The target is a DUF98 domain-containing protein from Actinomycetes, and the binder is an antibody Fv.

Target sequence: MTPAEKSRSDLADLPQDLDVVGRLVLTTDGTVTPMLEQIVGESIVTARIDQHYTEGDHRTHDLLRVPAGERLLSRSLNLVGARSAAVYARAQSVAIPRALPPPLLHGLLRTREPIGAMLRRQKIETFREILGYEAGGEPQNRWVSRTYRIFIGGVPALLINERFTTSCLNRSSS

Starting heavy-chain and light-chain variable domains, each numbered straight along its chain: VH: EVQLVESGGGLVQPGGSLRLSCAASEFTISDYEMSWVRQAPGKGLEWVSVILLSGVTFYADSVKGRFTISRDSSKNTLYLQMNSLRAEDTAVYYCARDGNHNYIAYWGQGTLVTVSS VL: DIQMTQPPSPLFASVGDRVTITCRASQSIDNFLAWYQQKPGKAPKLLIYKTSNLQSGVPSRFSGSGSETEFTLTISSLQPDDFATYYCQQYLTPLLTFGQGTKVEIK

Structure prediction before any mutation:
């Protein structure tokens, strides 16, 4: 499911079954991966990267303020524990290649680095706007997701959906 | 076209070692997640190991501590170092590319490893 | 570990039959499910990814469906080339797992 599909009118407020750690992770306008590493106690790496150019859809183009037919870069990946292989989060992004600084675009095409970490390492100034949250899954495998945009130079550059397992977010009870 | 060619299989005694190689062409091996998958004679497919783009590796429990996956970007080659081999390691070993499509799309033709006294 | 279960082999069928092969995951894998075909002495071949997406070059008589823990591969009208073993595989986690395989044999 694309980030635009997740940002439709069915997005809800923050789920009520999260503890304080989960609420902080989901509401931050900072980079999530370092927070997750502290919560789970291991390094987190990317896996299962699928990246391709796409035409996107009408809603995606509206949210990113680009004309119909603008070619977009779609990327999906899992954030996994480097020792455990546990899947802590799944991320899907759609980016406007021509809106990205060239070093950021090159990093997306050539590395496994999470987008937030690339932005930080390259010292790219951004504004992150959370559009909403969604929850779902079976009782044993509950998840919560957020959808947000990243602005670079005052224009939208990326649309991102991140899905987290509630077990990794509600770790204070364990 | 993408090609994966395995080599290094053969007959080895229990407790012995082998190193499998997988030469890749038409793509750069370090740009993809790479796996080894094996199939014992008359049996199903069993995933063995993966190396992620980051260099992080994972292993099936049955081989953990005995097998090591690695890659050499200068030779565009994937390796599987197999130590302390057991009879149950007898199988055809496939080199497999996954990663950019979240599933295994390309398989080599396999190399046979036989562990027998 | 996520265990993948396929029904016992073999499955006997005739040319022209509609064949359905099932696969069950021990926990939800969303739609991260692939199907492979393998003939004796050959490497496996990808048929379907993401539960229902047909790989390029695979005949349209193959289709996939399901979600979460229950999945099916369907061959709408079995052809002689379709007698083979079929494996499901989850790829939600980097610790990949395959089903045991379902061999389709001539009746």
């Amino acid at each position: 499911m694309t980030p635009a599909e997740k940002s439709r009118s069915d997005l809800a407020d923050l789920p009520q079954d999260l503890d304080v750690v989960g609420r902080l992770v989901l509401t931050t306008d900072g980079t999530v991966t370092p927070m997750l590493e502290q919560i789970v106690g291991e390094s987190i790496v990317t896996a299962r990267i699928d990246q391709h150019y796409t035409e996107g859809d009408h809603r995606t183009h509206d949210l990113l303020r680009v004309p119909a037919g603008e070619r977009l870069l779609s990327r999906s990946l899992n954030l996994v524990g480097a020792r455990s292989a546990a899947v802590y989060a799944r991320a899907q992004s759609v980016a406007i290649p021509r809106a990205l600084p060239p070093p950021l675009l090159h990093g997306l095409l050539r590395t496994r680095e999470p987008i937030g970490a690339m932005l930080r390492r390259q010292k790219i100034e951004t504004f992150r706007e959370i559009l909403g949250y969604e929850a779902g899954g079976e009782p044993q495998n509950r998840w919560v997701s957020r959808t947000y945009r990243i602005f670079i130079g005052g224009v939208p550059a990326l649309l991102i959906n991140e899905r987290f397992t509630t077990s990794c977010l509600n770790r204070s009870s364990s | 076209e993408v090609q994966l060619v395995e080599s290094g299989g053969g007959l080895v005694q229990p407790g012995g070692s082998l190193r499998l190689s997988c030469a890749a062409s038409e793509f750069t091996i370090s740009d993809y997640e790479m796996s080894w998958v094996r199939q014992a004679p008359g049996k199903g497919l069993e995933w063995v190991s993966v190396i992620l783009l980051s260099g992080v590796t994972f292993y099936a429990d049955s081989v953990k501590g005995r097998f090591t996956i690695s890659r050499d970007s200068s030779k565009n080659t994937l390796y599987l170092q197999m130590n302390s081999l057991r009879a149950e390691d007898t199988a055809v070993y496939y080199c497999a590319r996954d990663g950019n499509h979240n599933y295994i799309a390309y398989w080599g033709q396999g190399t046979l490893v036989t562990v027998s006294s | 570990d996520i265990q993948m279960t396929q029904p016992p082999s073999p499955l006997f069928a005739s040319v022209g039959d509609r064949v359905t092969i099932t696969c069950r995951a021990s926990q939800s894998i969303d739609n991260f499910l692939a199907w492979y075909q393998q003939k004796p002495g050959k490497a496996p071949k990808l048929l379907i990814y993401k539960t229902s997406n047909l790989q390029s070059g695979v005949p349209s008589r193959f289709s996939g469906s399901g979600s979460e823990t229950e999945f099916t591969l369907t061959i709408s009208s079995l052809q002689p080339d379709d007698f083979a073993t079929y494996y499901c595989q989850q790829y939600l986690t980097p610790l990949l797992t395959f089903g045991q395989g379902t061999k389709v044999e001539i009746k």

Everything here, structures and effects alike, was computed by a structure prediction model; binding was never measured.

The first design carried heavy-chain V56K and G99W. Summary for the pair: a predicted setback, and a large one. In the template, V56 in CDR-H2 rested against the target's A82, and G99 in CDR-H3 lay just within reach of R112. The model could not place the changed loops reliably, so no new contacts could be read. Both new side chains were much larger than the old ones, which may have been too much for these close-fitting spots. The template stayed as it was.

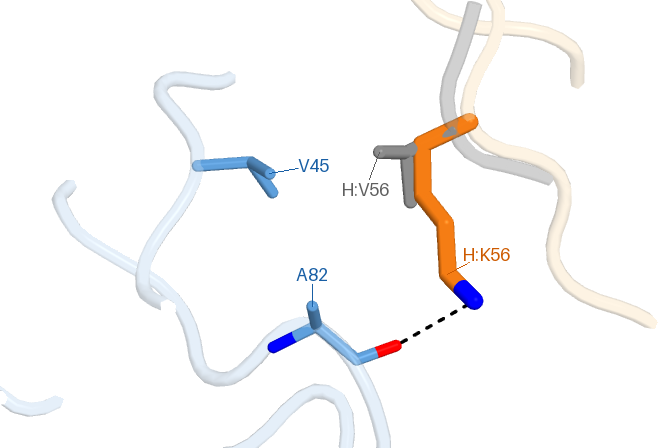
Heavy-chain V56K near the target's V45 and A82, with the old side chain in gray, the new one in orange and the target's residues in blue. The close-ups each come from a single predicted structure, whose polar contacts are dashed; some don't hold up in repeat predictions, and the text doesn't count them.

Next came heavy-chain L52D with light-chain L92I and L95N. With these three in the binder, predicted binding to the target went down, again by a wide margin. L52 in CDR-H2 had lain against the target's A47, and L95 in CDR-L3 against A85, while L92 gave a hydrogen bond from its own backbone to N78. None of these contacts could be followed into the variant, whose pose was unreliable. Two of the substitutions set polar groups where leucine had met alanine, a likely mismatch. The template was kept.

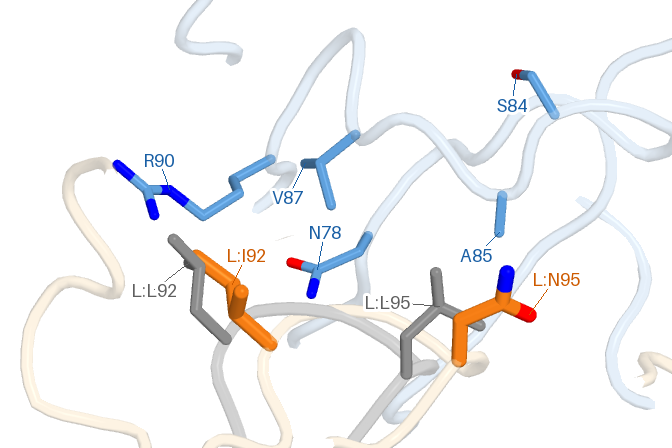
Light-chain L92I and L95N, with the target's N78, S84, A85, V87 and R90.

The third design combined heavy-chain L52V, F58W and N102Y. Within the binder, this trio was predicted to decrease affinity for the target greatly. L52 had touched the target's A47, F58 had covered A82 and A85, and N102 in CDR-H3 had sat against R48. The variant gave no trustworthy interface to compare. Tryptophan and tyrosine were both bulkier than what they replaced, which may have contributed, but the three effects could not be separated. The template did not change.

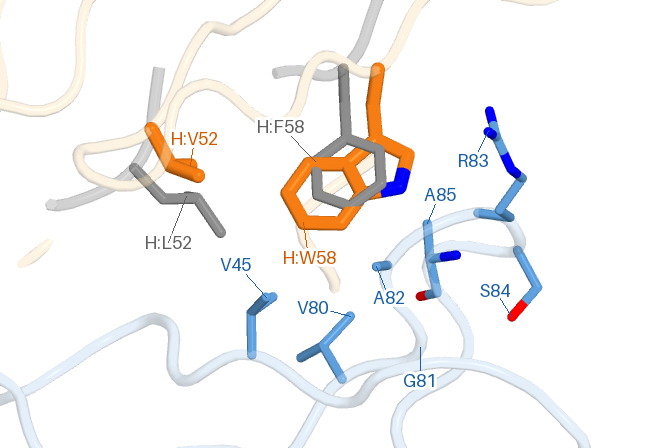
Heavy-chain L52V and F58W beside the target's V45, V80, G81, A82, R83, S84 and A85.

Consider heavy-chain F58Y with light-chain F32L and L92Y. Relative to the template, the predicted affinity of this binder was raised. Y58 still covered the target's A82 and A85, and its side chain added a hydrogen bond to the backbone of G81. L32 in CDR-L1 lay against R48 where F32 had met R90, and Y92 kept the backbone bond to N78 while also reaching V87. Elsewhere, N102 gained a bond to the backbone of I49, though E33 lost one to the backbone of R48. Tyrosine's hydroxyl, absent from phenylalanine, probably helped at 58, but the design tested all three together. It became the new template.

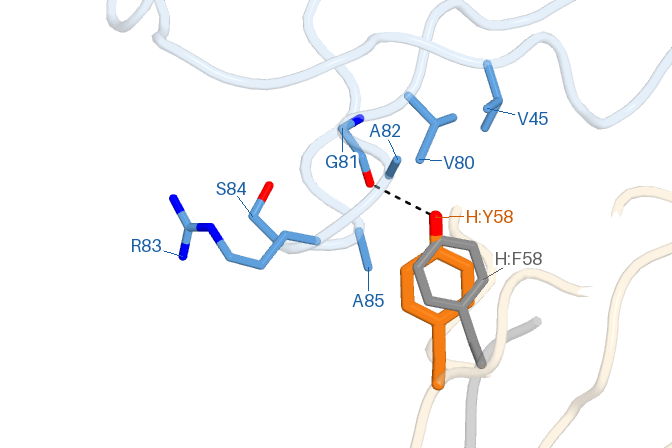
Heavy-chain F58Y, with the target's V45, V80, G81, A82, R83, S84 and A85.

On that template, heavy-chain L53K was joined by light-chain T93M and L95V. Summary for the three: a predicted neutral change. K53 lay against the target's R112 more fully than L53 had, but brought a like charge close to it. M93 kept its backbone bond to R48 and its contact with V87, and added A85, whereas V95 had less hold on A85 than L95. These small gains and losses may simply have offset each other. The substitutions were not carried forward.

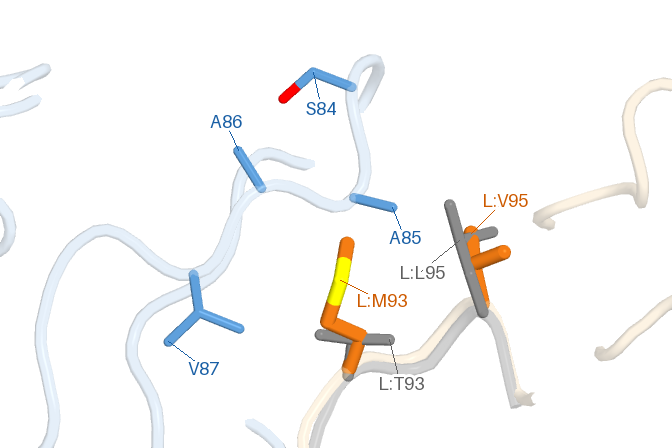
Light-chain T93M and L95V, with the target's S84, A85, A86 and V87.

The next design held light-chain T93E and P94F, neighbors in CDR-L3. With both in the binder, predicted binding to the target went down steeply. T93 had bonded through its backbone to the target's R48 and rested on V87; P94 had lain against V80. The variant's pose was too uncertain to show what replaced them. A charged glutamate beside nonpolar V87 was one plausible source of trouble. The template remained.

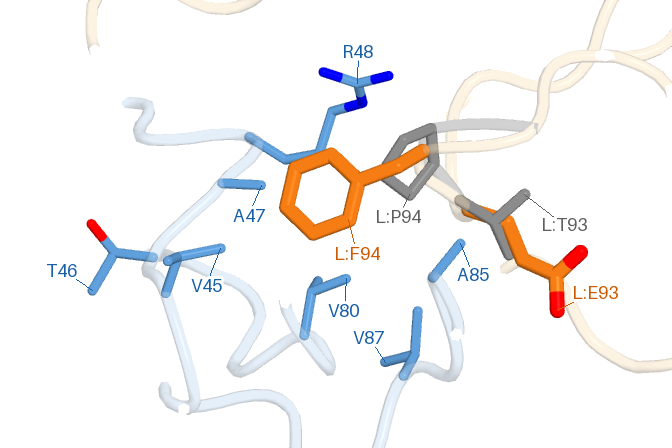
Light-chain P94F and T93E, laid onto the earlier design's pose, with the target's V45, T46, A47, R48, V80, A85 and V87.

Heavy-chain L52M and light-chain L95R followed. Within the binder, this pair was predicted to increase affinity for the target. L52 had lost its steady contact in the current template, and M52 regained only a slight one with the target's A47. R95 stayed against A85, as L95 had. The clearer gains lay elsewhere: Y58 bonded to the backbone of A82, N102 settled against R48, and the backbone of light-chain S26 bonded to N141. Why these two substitutions should have brought those contacts was not evident. Both were carried forward in a new template.

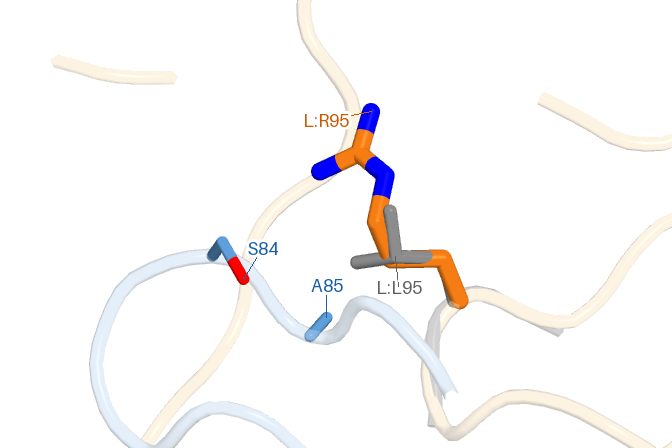
Light-chain L95R, with the target's S84 and A85.

Consider light-chain L32F with Y92F. Relative to the template, the predicted affinity of this binder was lowered. At the two positions themselves little changed: F32 still met the target's R48 and R90, and F92 kept both its backbone bond to N78 and its contact with V87. The losses were elsewhere, in Y58's bond to the backbone of A82 and in the contacts of light-chain S26 and Q27 with N141. Those losses may explain the drop. The template stood.

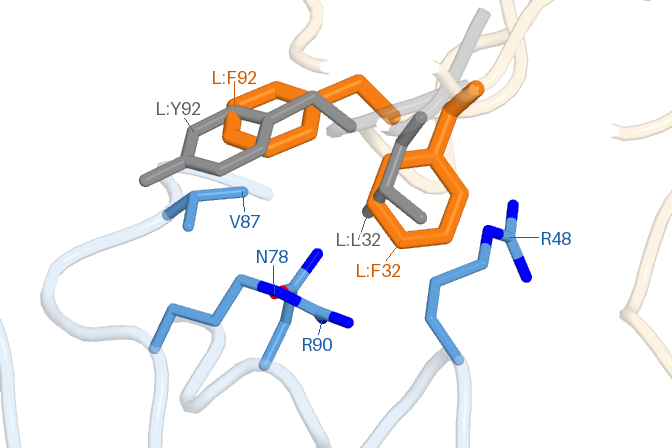
Light-chain Y92F and L32F, with the target's R48, N78, V87 and R90.

Another design brought together heavy-chain Y58W and light-chain Y91R and R95Q. Summary for the three: a large predicted setback. W58 still covered the target's A82 and A85 and reached V80, but the bonds to the backbones of G81 and A82 were gone. Y91 had bonded through its backbone to R48 and lain against it; R91 did neither. Q95 kept only a slight touch on A85. Repulsion between R91 and the target's R48, both positive, probably contributed, though the design did not isolate it. The template was retained.

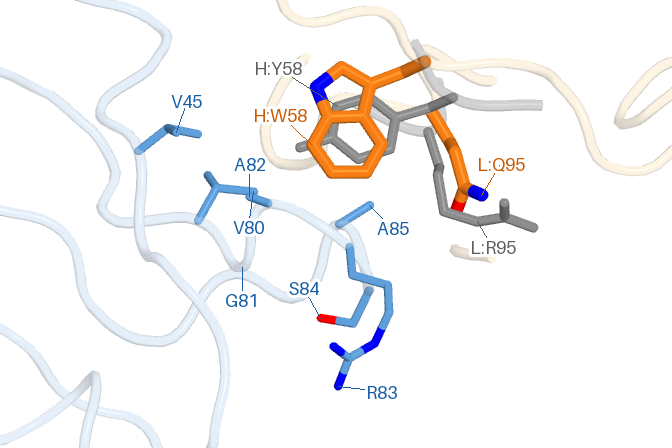
Heavy-chain Y58W and light-chain R95Q, with the target's V45, V80, G81, A82, R83, S84 and A85.

Then came heavy-chain E33F with L53Y. With both in the binder, predicted binding to the target went down sharply. E33 in CDR-H1 had formed a salt bridge with the target's R48, and L53 had rested against R112. No dependable pose emerged for the variant. Phenylalanine has no charge with which to pair with R48, a likely part of the loss. Neither substitution was kept.

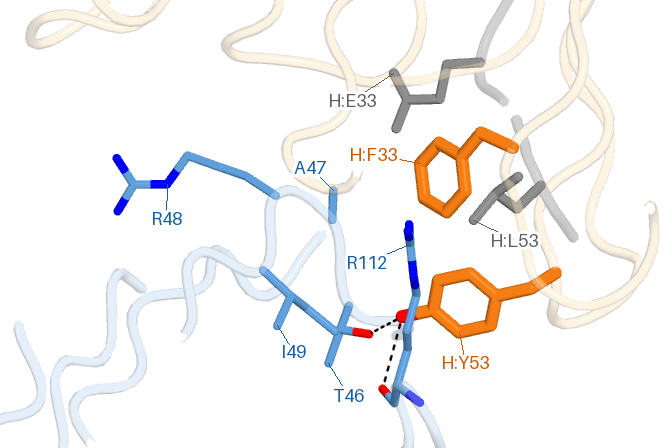
Heavy-chain L53Y and E33F, with the target's T46, A47, R48, I49 and R112.

Heavy-chain V56A and N102D were tried with light-chain D30S. Within the binder, this set was predicted not to alter affinity for the target appreciably. A56 gave up a slight contact with the target's A82. D102 stayed against R48 but lost the bond to the backbone of I49. S30 still bonded to R90, without D30's salt bridges to K6 and R90 or its bond to Q92. Heavy-chain H101 gained a backbone bond to R48, while Y58 lost its bond to G81. More was lost than gained, so the contacts did not explain the even result. The template was unchanged.

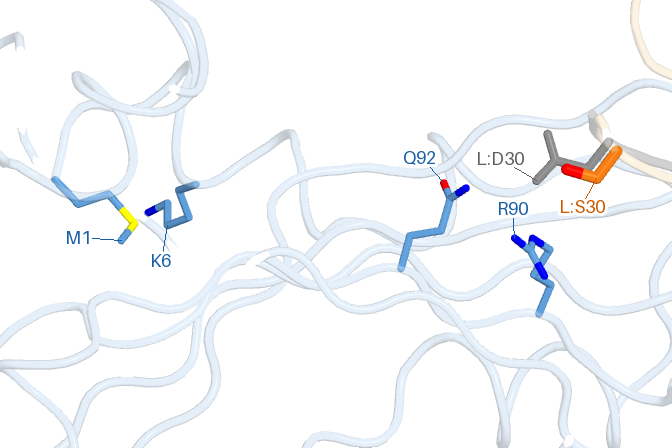
Light-chain D30S, with the target's M1, K6, R90 and Q92.

Consider heavy-chain M52Y with light-chain Y92Q. Relative to the template, the predicted affinity of this binder was lowered by a large amount. M52 had only grazed the target's A47; Y92 had bonded through its backbone to N78 and lain against V87. The variant could not be posed with confidence. Glutamine, polar and without an aromatic ring, was probably a poorer partner for V87. The template carried on.

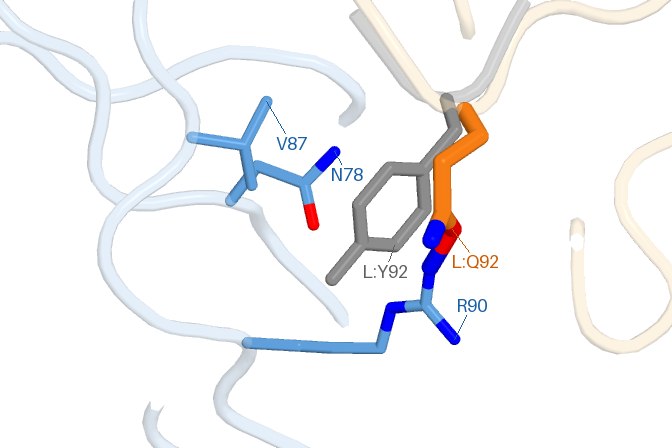
Light-chain Y92Q, with the target's N78, V87 and R90.

Light-chain N31Q and T93I made up the following design. Summary for the pair: a large predicted setback. N31 had made only a slight contact with the target's R90, which Q31 lost. I93 kept both the backbone bond to R48 and the contact with V87, so its own contacts did not explain the fall. Light-chain S26 and Q27 let go of N141, and S28 lost its bond to R163, which may have mattered more. The template was not replaced.

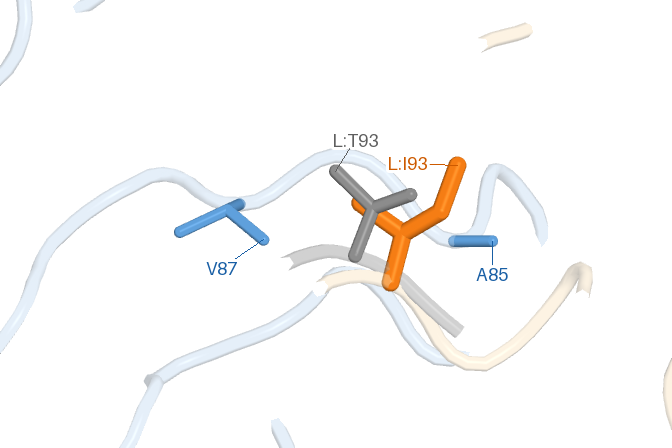
Light-chain T93I, with the target's A85 and V87.

Light-chain K50R was paired with T93N. With both in the binder, predicted binding to the target went down heavily. R50 in CDR-L2 preserved the salt bridge with the target's D50. N93 lost the backbone bond to R48 and only skimmed A85 and V87. Farther off, E33 lost its salt bridge with R48, and Y58 and N102 lost their bonds to the backbones of A82 and I49. The loss of so many polar contacts probably outweighed new ones from M52 and H101. The template held.

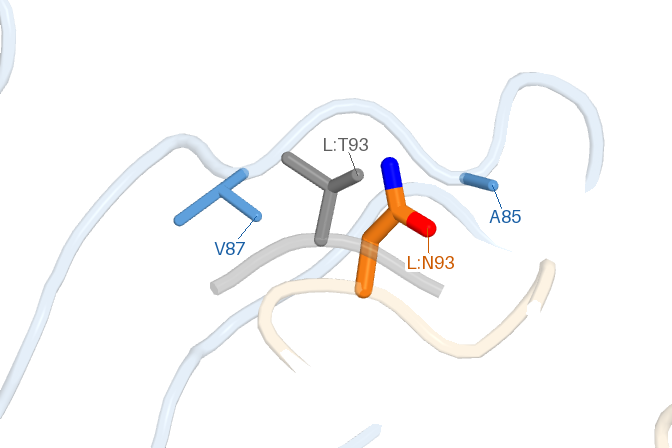
Light-chain T93N, with the target's A85 and V87.

In the heavy chain, E33N was combined with N102R. Within the binder, this pair was predicted to decrease affinity for the target strongly. E33 had held the target's R48 by a salt bridge, and N102 had lain against R48 while bonding to the backbone of I49. The variant's interface could not be modelled reliably. Removing a negative charge and adding a positive one near R48 was probably unfavorable. Neither was adopted.

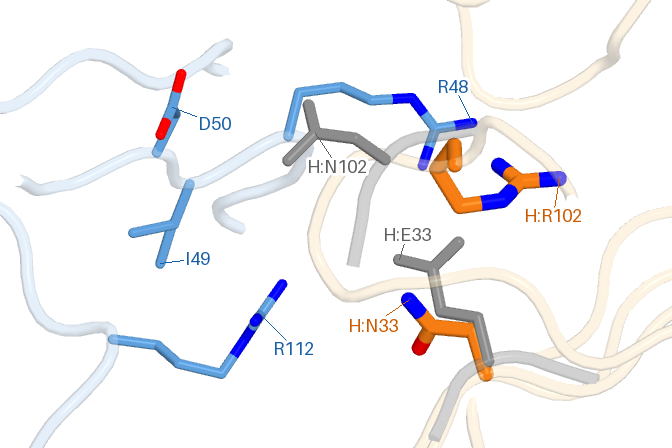
Heavy-chain N102R and E33N, laid onto the earlier design's pose, with the target's R48, I49, D50 and R112.

Consider heavy-chain Y103E with light-chain T93S. Relative to the template, the predicted affinity of this binder was raised. Neither Y103 nor E103 had a steady contact with the target. S93 kept the backbone bond to R48 but gave up V87. Meanwhile H101 gained a hydrogen bond to D50 and rested against it, which may account for some of the benefit. The design became the new template.

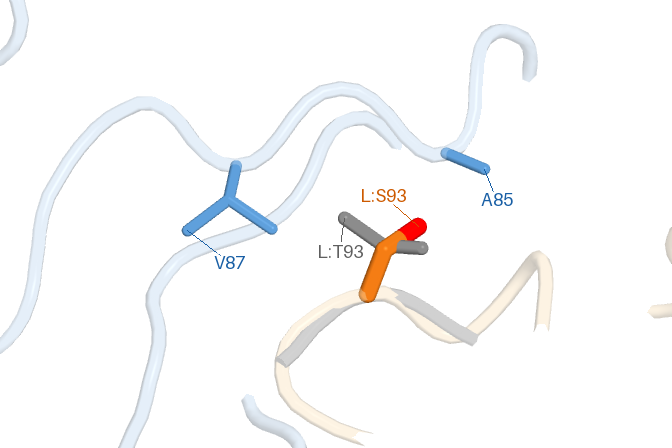
Light-chain T93S, with the target's A85 and V87.

Heavy-chain E33F was tried again, now with light-chain R95G. Summary for the pair: a large predicted setback. F33 lay against the target's R48 but could not form E33's salt bridge, a likely cost. G95 lost contact with A85. Y58's bond to A82 and the light-chain contacts with N141 also went. The template survived.

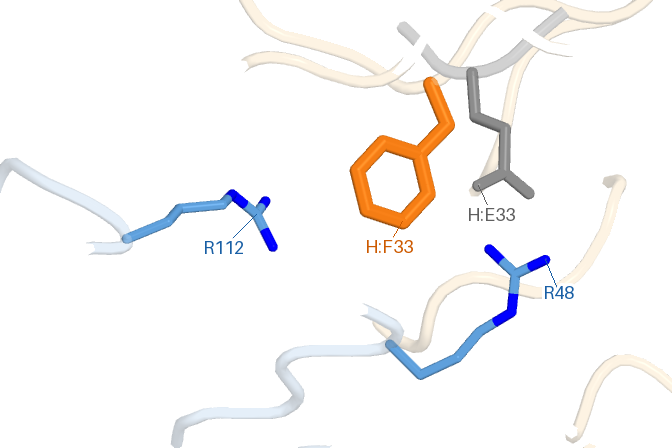
Heavy-chain E33F, with the target's R48 and R112.

The best design was therefore the one that introduced Y103E and T93S. It was predicted to bind far better than the start, with heavy-chain L52M, F58Y and Y103E and light-chain F32L, L92Y, T93S and L95R.

Final heavy-chain and light-chain variable domains: VH: EVQLVESGGGLVQPGGSLRLSCAASEFTISDYEMSWVRQAPGKGLEWVSVIMLSGVTYYADSVKGRFTISRDSSKNTLYLQMNSLRAEDTAVYYCARDGNHNEIAYWGQGTLVTVSS VL: DIQMTQPPSPLFASVGDRVTITCRASQSIDNLLAWYQQKPGKAPKLLIYKTSNLQSGVPSRFSGSGSETEFTLTISSLQPDDFATYYCQQYYSPRLTFGQGTKVEIK

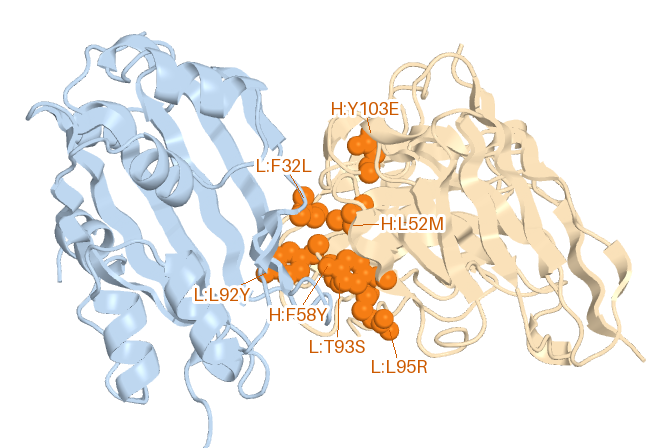
The whole final complex, with the target in pale blue, the binder in pale orange and the side chains that differ from the start as orange spheres.

For this target, the predictions favored a negative side chain at heavy-chain 33 to pair with R48; phenylalanine and asparagine there came only with large predicted losses, though always beside other substitutions. They favored tyrosine at heavy-chain 58, able to cover A82 and A85 while bonding to the backbones of G81 and A82. At heavy-chain 102, asparagine served well and aspartate was tolerated, while arginine and tyrosine appeared only in much weaker designs.

In the light chain, the favored choices were tyrosine at 91 against R48, tyrosine at 92 against V87, and a small serine at 93. Methionine at 93 was tolerated, but glutamate, isoleucine and asparagine came with large losses. Leucine at 32, a positive residue at 50 facing D50, and arginine at 95 alongside A85 completed the pattern. The main things to avoid appeared to be added positive charge near R48 and bulky replacements in the snug parts of the heavy-chain loops. Because substitutions were nearly always tested together, these remain leanings of the model rather than proven rules.